The target is arsenate reductase from Bacteroidota, possibly one domain of it, and the binder is a nanobody; residues are numbered sequentially along each chain.

Target: MNKLYYLSTCDTCKKIIKIWSPLKSLFLIDLKKNPINQADLNELYSLTKSYEMLFNKRALLFREYKKKNPNPKEKDYKKLILTHYSYLKRPILIINNTLVAGNSEKSIKLGLNKIKKLF

Starting nanobody: QVQLVETGGGSVQAGDSLTLSCAASERNDSINRIGWYRQVPGKEREPVAALLIDIDVPNYADSVEGRFTISRDNAKNTMYLRMSSLKPEDTAVYYCAAKDRSKESSEYNYWGQGTQVTVSS

Modelled complex:
């Protein structure tokens, strides 16, 4: 299923969605109203094989966490993502079982290419 | 169950403006996306515009960007497509559609019956 995870309070997400211009319907998940659950995270993991690749290392809470836990492992990243929405990269686009995550210029370009191929 | 009815279609000249309306039979707070599609006989329906309601983000096909505006009046349960600078190639049957977030599908869940727009050169 083609999906878009976004955060409705995130201006960067709004900007990226405007760039992507997804005209066909997608299954849309607002992470503010529907925080990531374990089943959804298991699907994302099946596509990345890494929780770290889904993890937002720029989350403010992570700086304090890392002072006490300087070498997080995959298990730690999984746990953190499930505890607070800020730890998950956003937006996350799934097109034809291919995942694009985050707001880097590279991720934005990859997502745009996937959206254009869908049309 | 939501029913959608389009109005406002008609025949106009190239360069004219026309506003399509899409009335919903009832308020449904689970609707999180609305869209407009169009279809020329013998071709598949193509997307024209979409609005992600929760964050008020509109998206447009390249062929209509800058000429068409999608909007919504929540108080009236009505969606709009304002079309300006119309061209003969905009001639089509226009359909409105709505996505219900409570349905487990990537497809639009509700469709109108369509309204004809004809643009003469």
């Amino acid at each position: 299923m083609n999906k878009l995870y976004y955060l409705s309070t995130c201006d960067t997400c709004k900007k990226i969605i405007k760039i992507w211009s997804p005209l066909k319907s997608l299954f849309l998940i607002d992470l503010k109203k529907n925080p990531i659950n374990q089943a959804d995270l298991n699907e994302l993991y099946s596509l990345t094989k890494s929780y770290e690749m889904l993890f937002n290392k720029r989350a403010l809470l992570f700086r304090e966490y890392k002072k006490k836990n300087p070498n997080p492992k995959e298990k730690d990243y999984k746990k953190l993502i499930l505890t607070h929405y800020s730890y998950l990269k956003r937006p996350i686009l799934i097109i034809n079982n291919t995942l694009v995550a985050g707001n880097s210029e590279k991720s934005i370009k990859l997502g745009l290419n996937k959206i254009k191929k869908l049309f | 169950q939501v029913q959608l009815v389009e109005t406002g279609g008609g025949s106009v000249q190239a360069g004219d403006s026309l506003t399509l309306s899409c009335a919903a039979s009832e308020r449904n707070d689970s609707i999180n996306r609305i869209g407009w599609y169009r279809q020329v006989p013998g071709k598949e329906r193509e997307p024209v515009a979409a609005l992600l309601i929760d964050i008020d983000v509109p998206n447009y096909a390249d062929s209509v960007e800058g000429r068409f505006t999608i909007s919504r009046d929540n108080a009236k349960n009505t969606m709009y497509l304002r079309m300006s600078s119309l061209k003969p190639e905009d001639t089509a049957v226009y359909y409105c559609a709505a996505k219900d977030r409570s349905k487990e599908s990537s497809e639009y869940n509700y469709w109108g019956q369509g309204t004809q727009v004809t643009v003469s050169s």

The structures and outcomes described here are all computed from a structural model, likely but not verified by experiment.

The first candidate combines D54P and V57A in CDR2 with E104Y in CDR3, and it is a far poorer predicted binder than the starting design, which remains the parent. In the parent, D54 forms a salt bridge with the target's K33, though it also lies near the like-charged D30. V57 rests against K14, I17 and K18, while E104 only grazes M1 and F27. The model finds no reliable placement for the candidate, so there are no new contacts to compare. Proline cannot replace aspartate's charge and alanine offers less surface than valine, which may contribute, but the three effects cannot be separated.

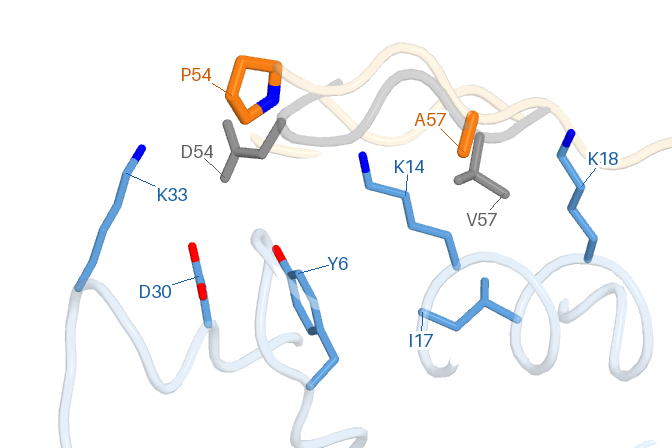
Close-up of D54P and V57A, with the variant laid onto the earlier design's pose (old side chains gray, new ones orange, target residues blue), showing target residues Y6, K14, I17, K18, D30 and K33. Each close-up shows one of several predicted models, with close polar atoms joined by dashes; only those that persist from model to model count as bonds in the text.

R33L in CDR1 and E104R in CDR3 come next, and together they make a poorer predicted binder than the parent. The R33 side chain hydrogen-bonds to the backbone of the target's P22 and lies along L28; L33 keeps only the L28 contact. R104 gains contact with F27 but sits near K3, another positive charge. Elsewhere, P58 gains a backbone hydrogen bond to K18 and N59 loses its bond to the backbone of I17. The lost arginine bond and the new like-charge pairing are plausible causes. The parent is unchanged.

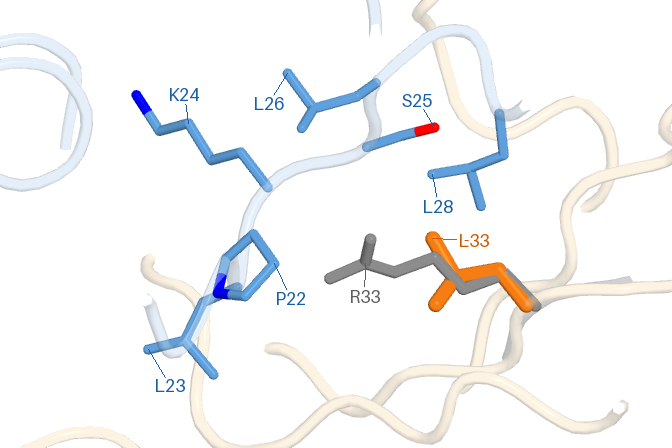
Close-up of R33L, with target residues P22, L23, K24, S25, L26 and L28.

With K103I, E104R and S106D, all in CDR3, the candidate is a better predicted binder and becomes the new parent. R104 now forms a salt bridge with the target's D40 and lies against M1 and F27, although K3 is still close. S106 touched L26 and made a backbone hydrogen bond to S25; D106 keeps both, reaches M1 and N2, and adds a side-chain bond to the backbone of N2. I103 grazes F27 much as K103 did. The new salt bridge and hydrogen bond probably account for much of the gain, in unknown shares.

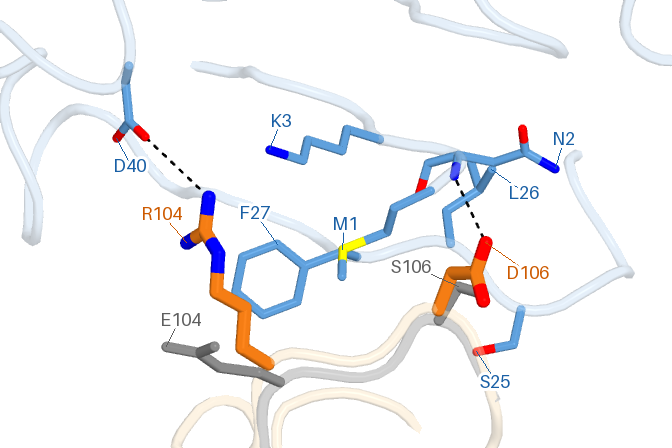
Close-up of S106D and E104R, with target residues M1, N2, K3, S25, L26, F27 and D40.

R33Q in CDR1 joined to L52I in CDR2 yields a better predicted binder again, and both substitutions are carried forward. The contacts explain this only in part. R33 had been bonding to the backbones of the target's P22 and K24; Q33 gives up both bonds and keeps L28. L52 had touched Y6 and I17, whereas I52 sits against L28. Nearby, I55 picks up I17 and P58 gains a backbone hydrogen bond to K18. Perhaps this rearranged CDR2 contact outweighs the lost arginine bonds.

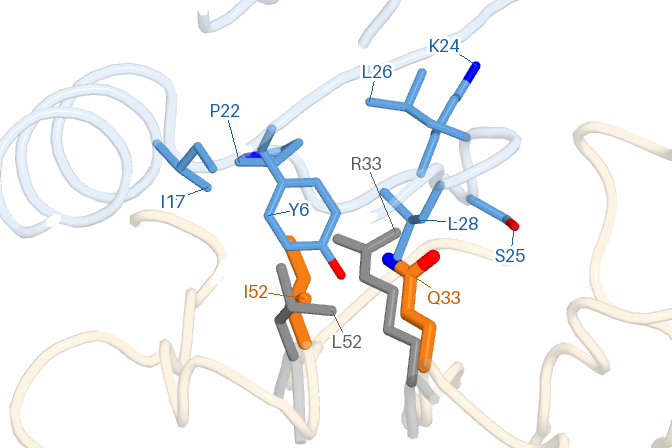
Close-up of R33Q and L52I, with target residues Y6, I17, P22, K24, S25, L26 and L28.

The pair D106V and E107L, in CDR3, is a poorer predicted binder than the parent and is set aside. D106 touches the target's M1, N2 and L26, and its side chain bonds to the backbone of N2. V106 still meets M1 and N2 and makes a backbone hydrogen bond to S25, but it loses L26 and the side-chain bond. Position 107 has only marginal contact with S25 before and after. Valine's nonpolar side chain cannot form the hydrogen bond that aspartate made, which is a likely reason for the decline.

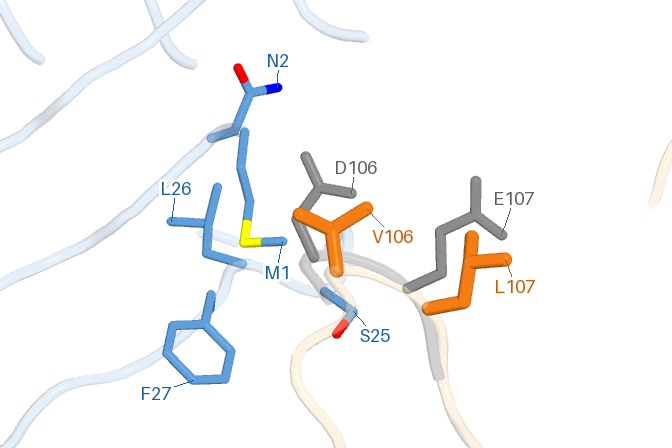
Close-up of D106V and E107L, with target residues M1, N2, S25, L26 and F27.

R101Q and Y108H, also in CDR3, give a candidate that is about as good a predicted binder as the parent, which stays in place. R101 sits near the target's K33, a like charge. Q101 instead hydrogen-bonds to the backbone of L28 and rests on that residue. H108 keeps Y108's contact with S25 and adds a backbone hydrogen bond to it. N32 also gains a bond to Y6, and Q33 one to the backbone of L26. Why so many added contacts bring no predicted gain is not evident from the contacts themselves.

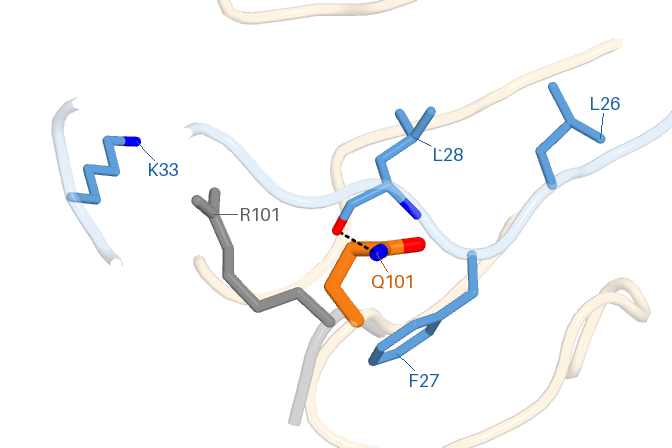
Close-up of R101Q, with target residues L26, F27, L28 and K33.

Combining P58T and N59Q in CDR2 with Y108I in CDR3 also leaves the prediction about level, and the parent does not change. T58 loses P58's backbone hydrogen bond to the target's K18. Q59 spreads from S21 onto P22 and L23, but A50 gives up its own contact with L23, and I108 has only a slight touch on S25 where Y108 had a firmer one. The longer glutamine's added contact may roughly offset these losses.

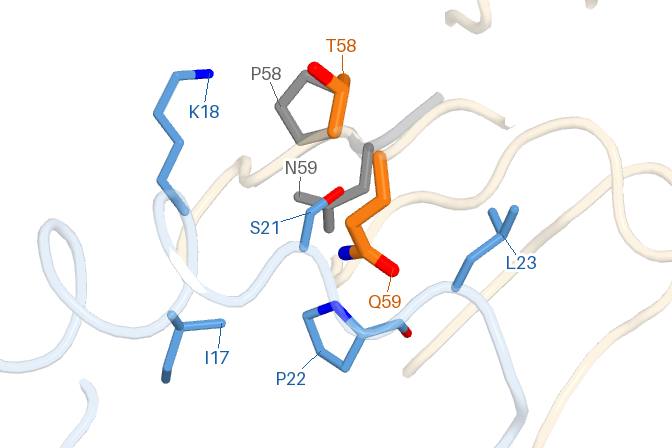
Close-up of N59Q and P58T, with target residues I17, K18, S21, P22 and L23.

Q33L in CDR1 and P58F in CDR2 together make a better predicted binder, and this candidate becomes the parent. L33 keeps Q33's contact with the target's L28 and adds S25. F58 retains the backbone hydrogen bond to K18, though its ring has no listed contact with the target. N59 gains a side-chain bond to the backbone of P22. A nonpolar side chain suits L28, which may favor leucine here; the earlier, poorer R33L candidate also carried E104R and had a different parent. What the F58 ring contributes is unclear.

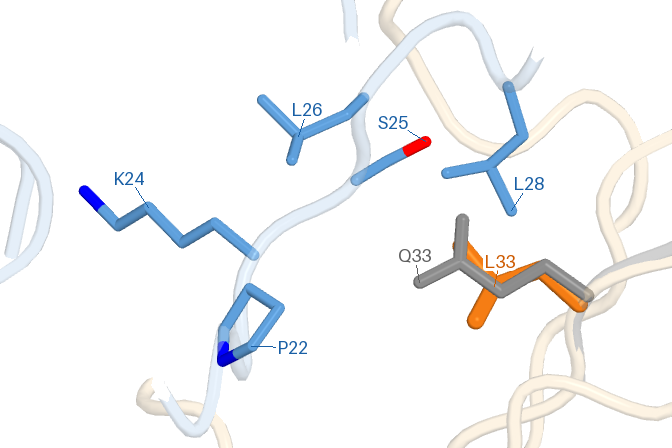
Close-up of Q33L, with target residues P22, K24, S25, L26 and L28.

A candidate with N32Q in CDR1 and I103P in CDR3 is a poorer predicted binder, so neither substitution is kept. N32 only skims the target's L28; Q32 lies against it and hydrogen-bonds to its backbone. In exchange, L33 and I52 both lose L28, and R104 loses M1. P103 grazes F27 as I103 did. One reading is that polar glutamine is a poor trade for two nonpolar side chains on a leucine, though the effect of proline cannot be ruled out.

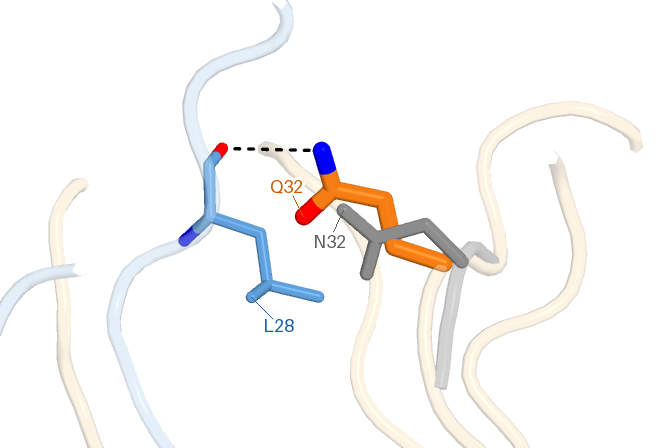
Close-up of N32Q, with target residue L28.

S105Y and Y108V, in CDR3, produce a far poorer predicted binder than the parent, which is retained. S105 makes only slight contact with the target's M1 and F27, and Y108 rests on S25. No dependable binding position emerges for the candidate, so its contacts cannot be read. Tyrosine is much larger than serine and may not fit at position 105, but the change at 108 could share the blame.

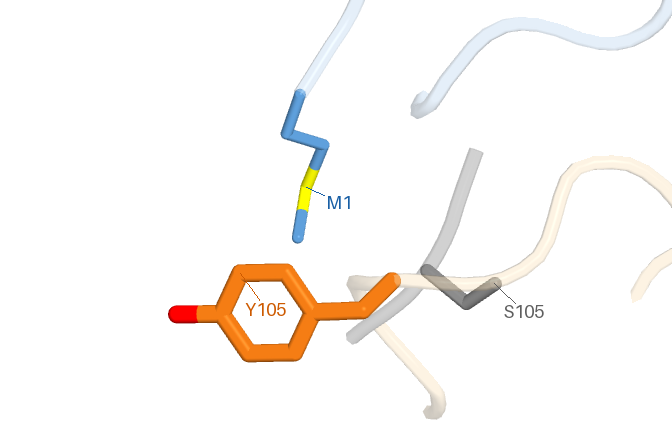
Close-up of S105Y, with the variant laid onto the earlier design's pose, showing target residue M1.

L33A in CDR1 with S105L and Y108F in CDR3 is likewise a far poorer predicted binder, and the parent holds. L33 had covered the target's S25 and L28, S105 had touched M1 and F27 lightly, and Y108 had met S25. Again the model cannot place the candidate with confidence. Alanine offers less nonpolar surface than leucine, and position 105 has once more received a larger side chain; either could matter, and the combination does not tell them apart.

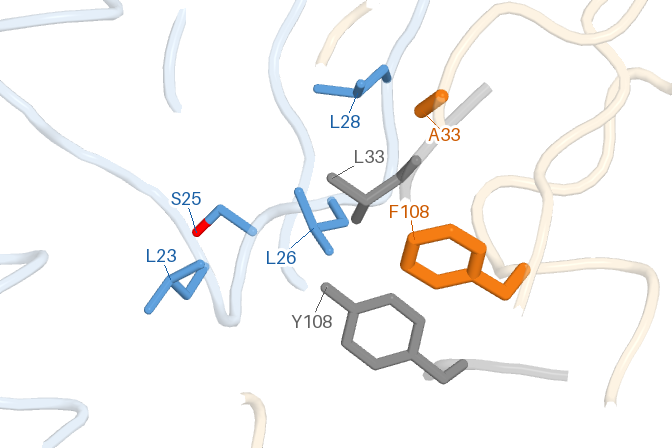
Close-up of L33A and Y108F, with target residues L23, S25, L26 and L28.

F58G in CDR2, together with R101Y and D106F in CDR3, gives a far poorer predicted binder, and all three are dropped. D106 had held the target's M1, N2 and L26, with a side-chain bond to the backbone of N2 and a backbone bond to S25. F106 merely brushes M1 and S25. G58 keeps the backbone bond to K18, while Y101 has slight contact with F27, L28 and N34. L33 loses S25, N59 loses its bond to S21, and V57 trades I17 for K14. Phenylalanine's side chain cannot hydrogen-bond as aspartate's does, a probable part of the loss.

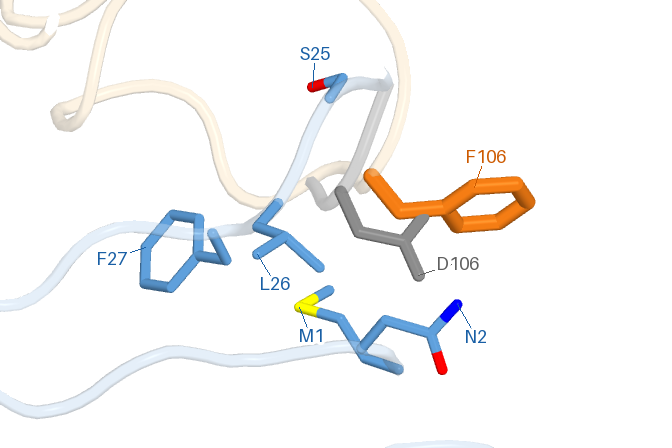
Close-up of D106F, with target residues M1, N2, S25, L26 and F27.

The next set is F58A in CDR2 with I103R and D106S in CDR3, a poorer predicted binder that leaves the parent in place. S106 retains contact with the target's N2 and L26 and the backbone bond to S25, but loses M1 and the side-chain bond to the backbone of N2. A58 preserves the backbone bond to K18, and R103 still grazes F27. V57 loses I17, and N59 bonds to the backbone of K18 rather than that of P22. Serine is smaller than aspartate and uncharged, which may explain its weaker hold.

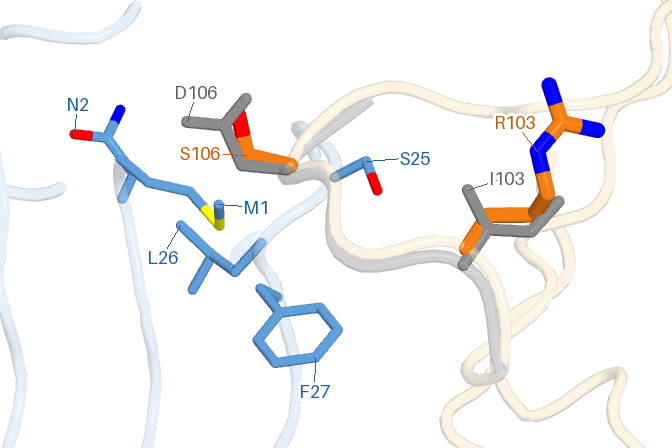
Close-up of D106S and I103R, with target residues M1, N2, S25, L26 and F27.

A50W in CDR2 and D106N in CDR3 combine into a far poorer predicted binder, and the parent carries on. W50 extends A50's contact with the target's L23 to S21 and P22. N106 keeps the side-chain bond to the backbone of N2 and touches N2 and S25, but loses M1, L26 and the backbone bond to S25. L33 also loses S25, and N59 its bond to the backbone of P22. Tryptophan's bulk may disturb its neighbors, so that more contact at position 50 comes at a cost elsewhere.

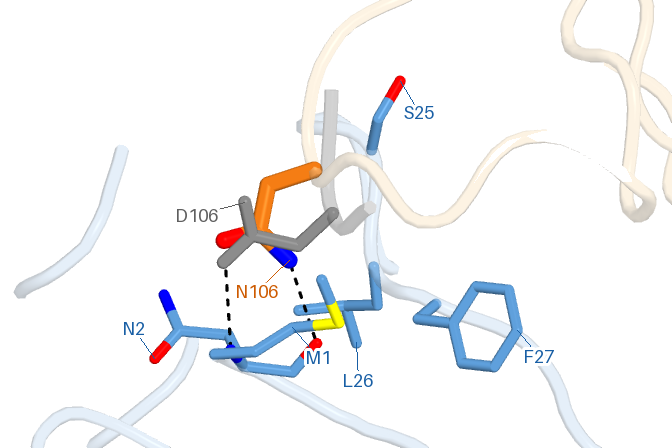
Close-up of D106N, with target residues M1, N2, S25, L26 and F27.

F58L and N59S in CDR2, with Y108G in CDR3, make a far poorer predicted binder, and none is adopted. L58 has no steady contact with the target, so the backbone bond to K18 is gone. S59 keeps a hydrogen bond to S21 and touches L23, but loses the bond to the backbone of P22. G108 leaves only a trace of Y108's contact with S25. A50 also loses L23, and D106 its contact with N2. Serine and glycine are smaller than the residues they replace, consistent with a thinner interface.

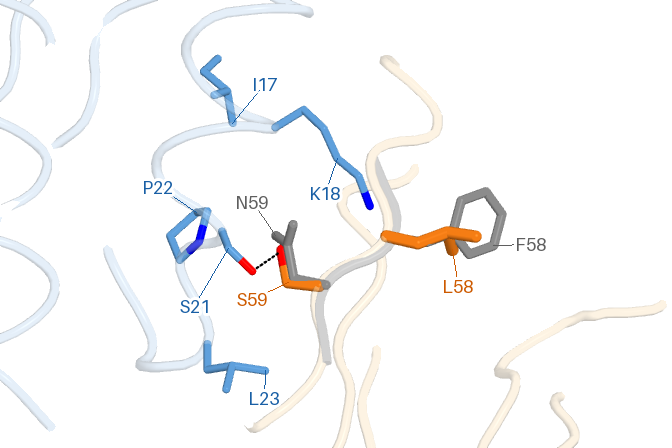
Close-up of N59S and F58L, with target residues I17, K18, S21, P22 and L23.

D54M and N59Y, both in CDR2, result in a far poorer predicted binder, and the parent stands. D54 hydrogen-bonds to the target's Y6 while lying near D30. N59 bonds to S21 and to the backbone of P22. The candidate has no trustworthy modelled pose, so the fate of these bonds is unknown. Methionine lacks aspartate's charge and tyrosine is bulkier than asparagine; either change could be unfavorable here.

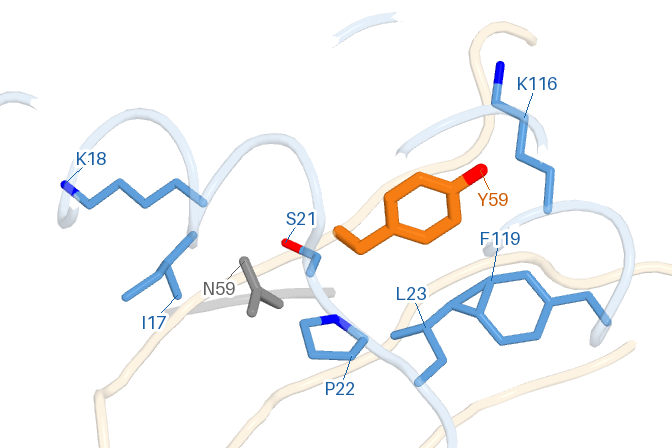
Close-up of N59Y, with target residues I17, K18, S21, P22, L23, K116 and F119.

I52T and F58Q in CDR2, alongside D106G in CDR3, give another far poorer predicted binder, which is not taken up. I52 rests on the target's L28, but T52 only skims it and Y6. Q58 keeps the backbone bond to K18. G106 has just faint contact with M1, S25, L26 and F27, and both of D106's hydrogen bonds are gone. L33 loses S25, A50 loses L23 and V57 loses I17, while N59 gains a bond to the backbone of K18. Glycine has no side chain to replace aspartate's, a likely contributor.

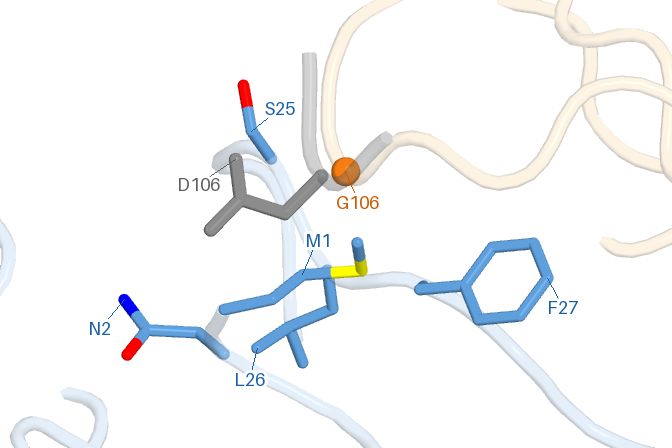
Close-up of D106G, with target residues M1, N2, S25, L26 and F27.

A50V and F58N, in CDR2, form a poorer predicted binder than the parent, which remains. V50 meets the target's L23 as A50 did. N58 keeps the backbone bond to K18 and adds a side-chain bond to the same residue, and Y37 gains one to the backbone of L23. Against this, V57 loses I17 and N59 its bond to the backbone of P22. The added polar contacts evidently do not compensate in the prediction, and the contacts do not show why.

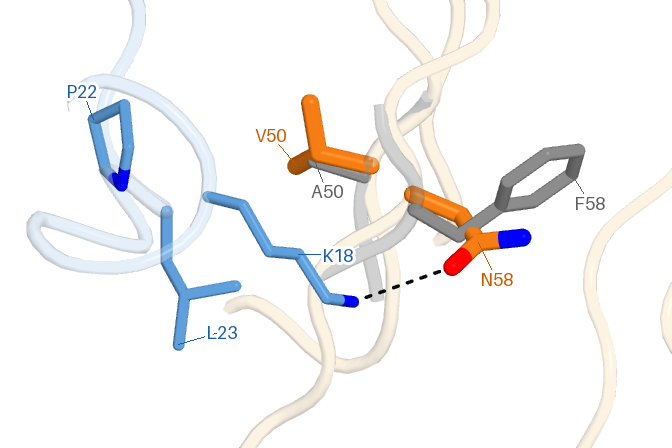
Close-up of A50V and F58N, with target residues K18, P22 and L23.

D54N in CDR2 and D106V in CDR3 also make a poorer predicted binder, and the parent is kept. N54 retains the bond to the target's Y6, gains one to D30 and touches Y6 more fully; losing a negative charge beside D30 looks reasonable locally. V106 keeps M1 and N2 but gives up L26, the side-chain bond to the backbone of N2 and the backbone bond to S25. V57 gains K14, and N59 loses its bond to the backbone of P22. The losses around V106 may outweigh the gains at N54.

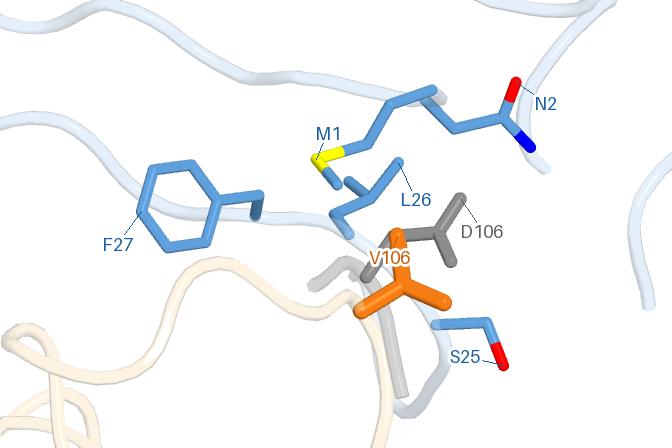
Close-up of D106V, with target residues M1, N2, S25, L26 and F27.

The best design overall is therefore the parent that emerged from Q33L and P58F. It differs from the start by R33L, L52I, P58F, K103I, E104R and S106D, and is a far better predicted binder than the starting nanobody.

Final nanobody: QVQLVETGGGSVQAGDSLTLSCAASERNDSINLIGWYRQVPGKEREPVAALIIDIDVFNYADSVEGRFTISRDNAKNTMYLRMSSLKPEDTAVYYCAAKDRSIRSDEYNYWGQGTQVTVSS

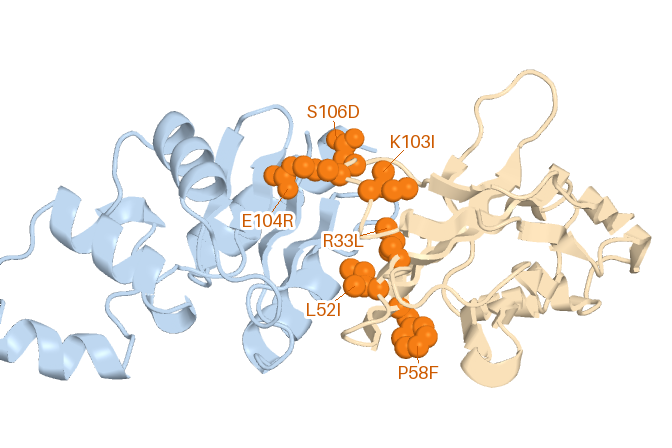
The whole final complex, with the target pale blue, the binder pale orange and the side chains that differ from the start shown as orange spheres.

What the predictions favor on this target is a nonpolar center flanked by specific polar contacts. Over the target's L28, binder positions 33 and 52 favor leucine and isoleucine; alanine at 33 and threonine at 52 appear only in far poorer combinations. I55 and V57 supply further nonpolar contact near Y6, I17 and the lysines K14 and K18, though I55 was never varied.

In CDR3, aspartate at 106 has the most consistent support. Valine, phenylalanine, serine, asparagine and glycine all came out poorer there, always with other substitutions alongside. An acid that reaches the backbone of N2 while the binder's own backbone bonds to S25 is the pattern to keep. Arginine at 104 is favored where it can pair with D40, but the nearby K3 makes that placement matter.

In CDR2, phenylalanine at 58 is worth keeping, although its benefit is unexplained: smaller or polar replacements kept the bond to K18 in most cases and still came out poorer in combination. Asparagine at 59 suits S21 and P22; glutamine was tolerated in an earlier parent, while serine and tyrosine accompanied large losses. Position 50 seems best left small, and 54 polar, since proline and methionine there coincided with lost poses.

Avoid large side chains at position 105, with the caution that both examples also changed 108. Position 108 itself accepted histidine and isoleucine without predicted loss in an earlier parent, so its tyrosine may be less critical. Above all, a new contact is not a gain in itself: several candidates added hydrogen bonds or surface and were still predicted to be no better, or poorer, when neighboring contacts gave way.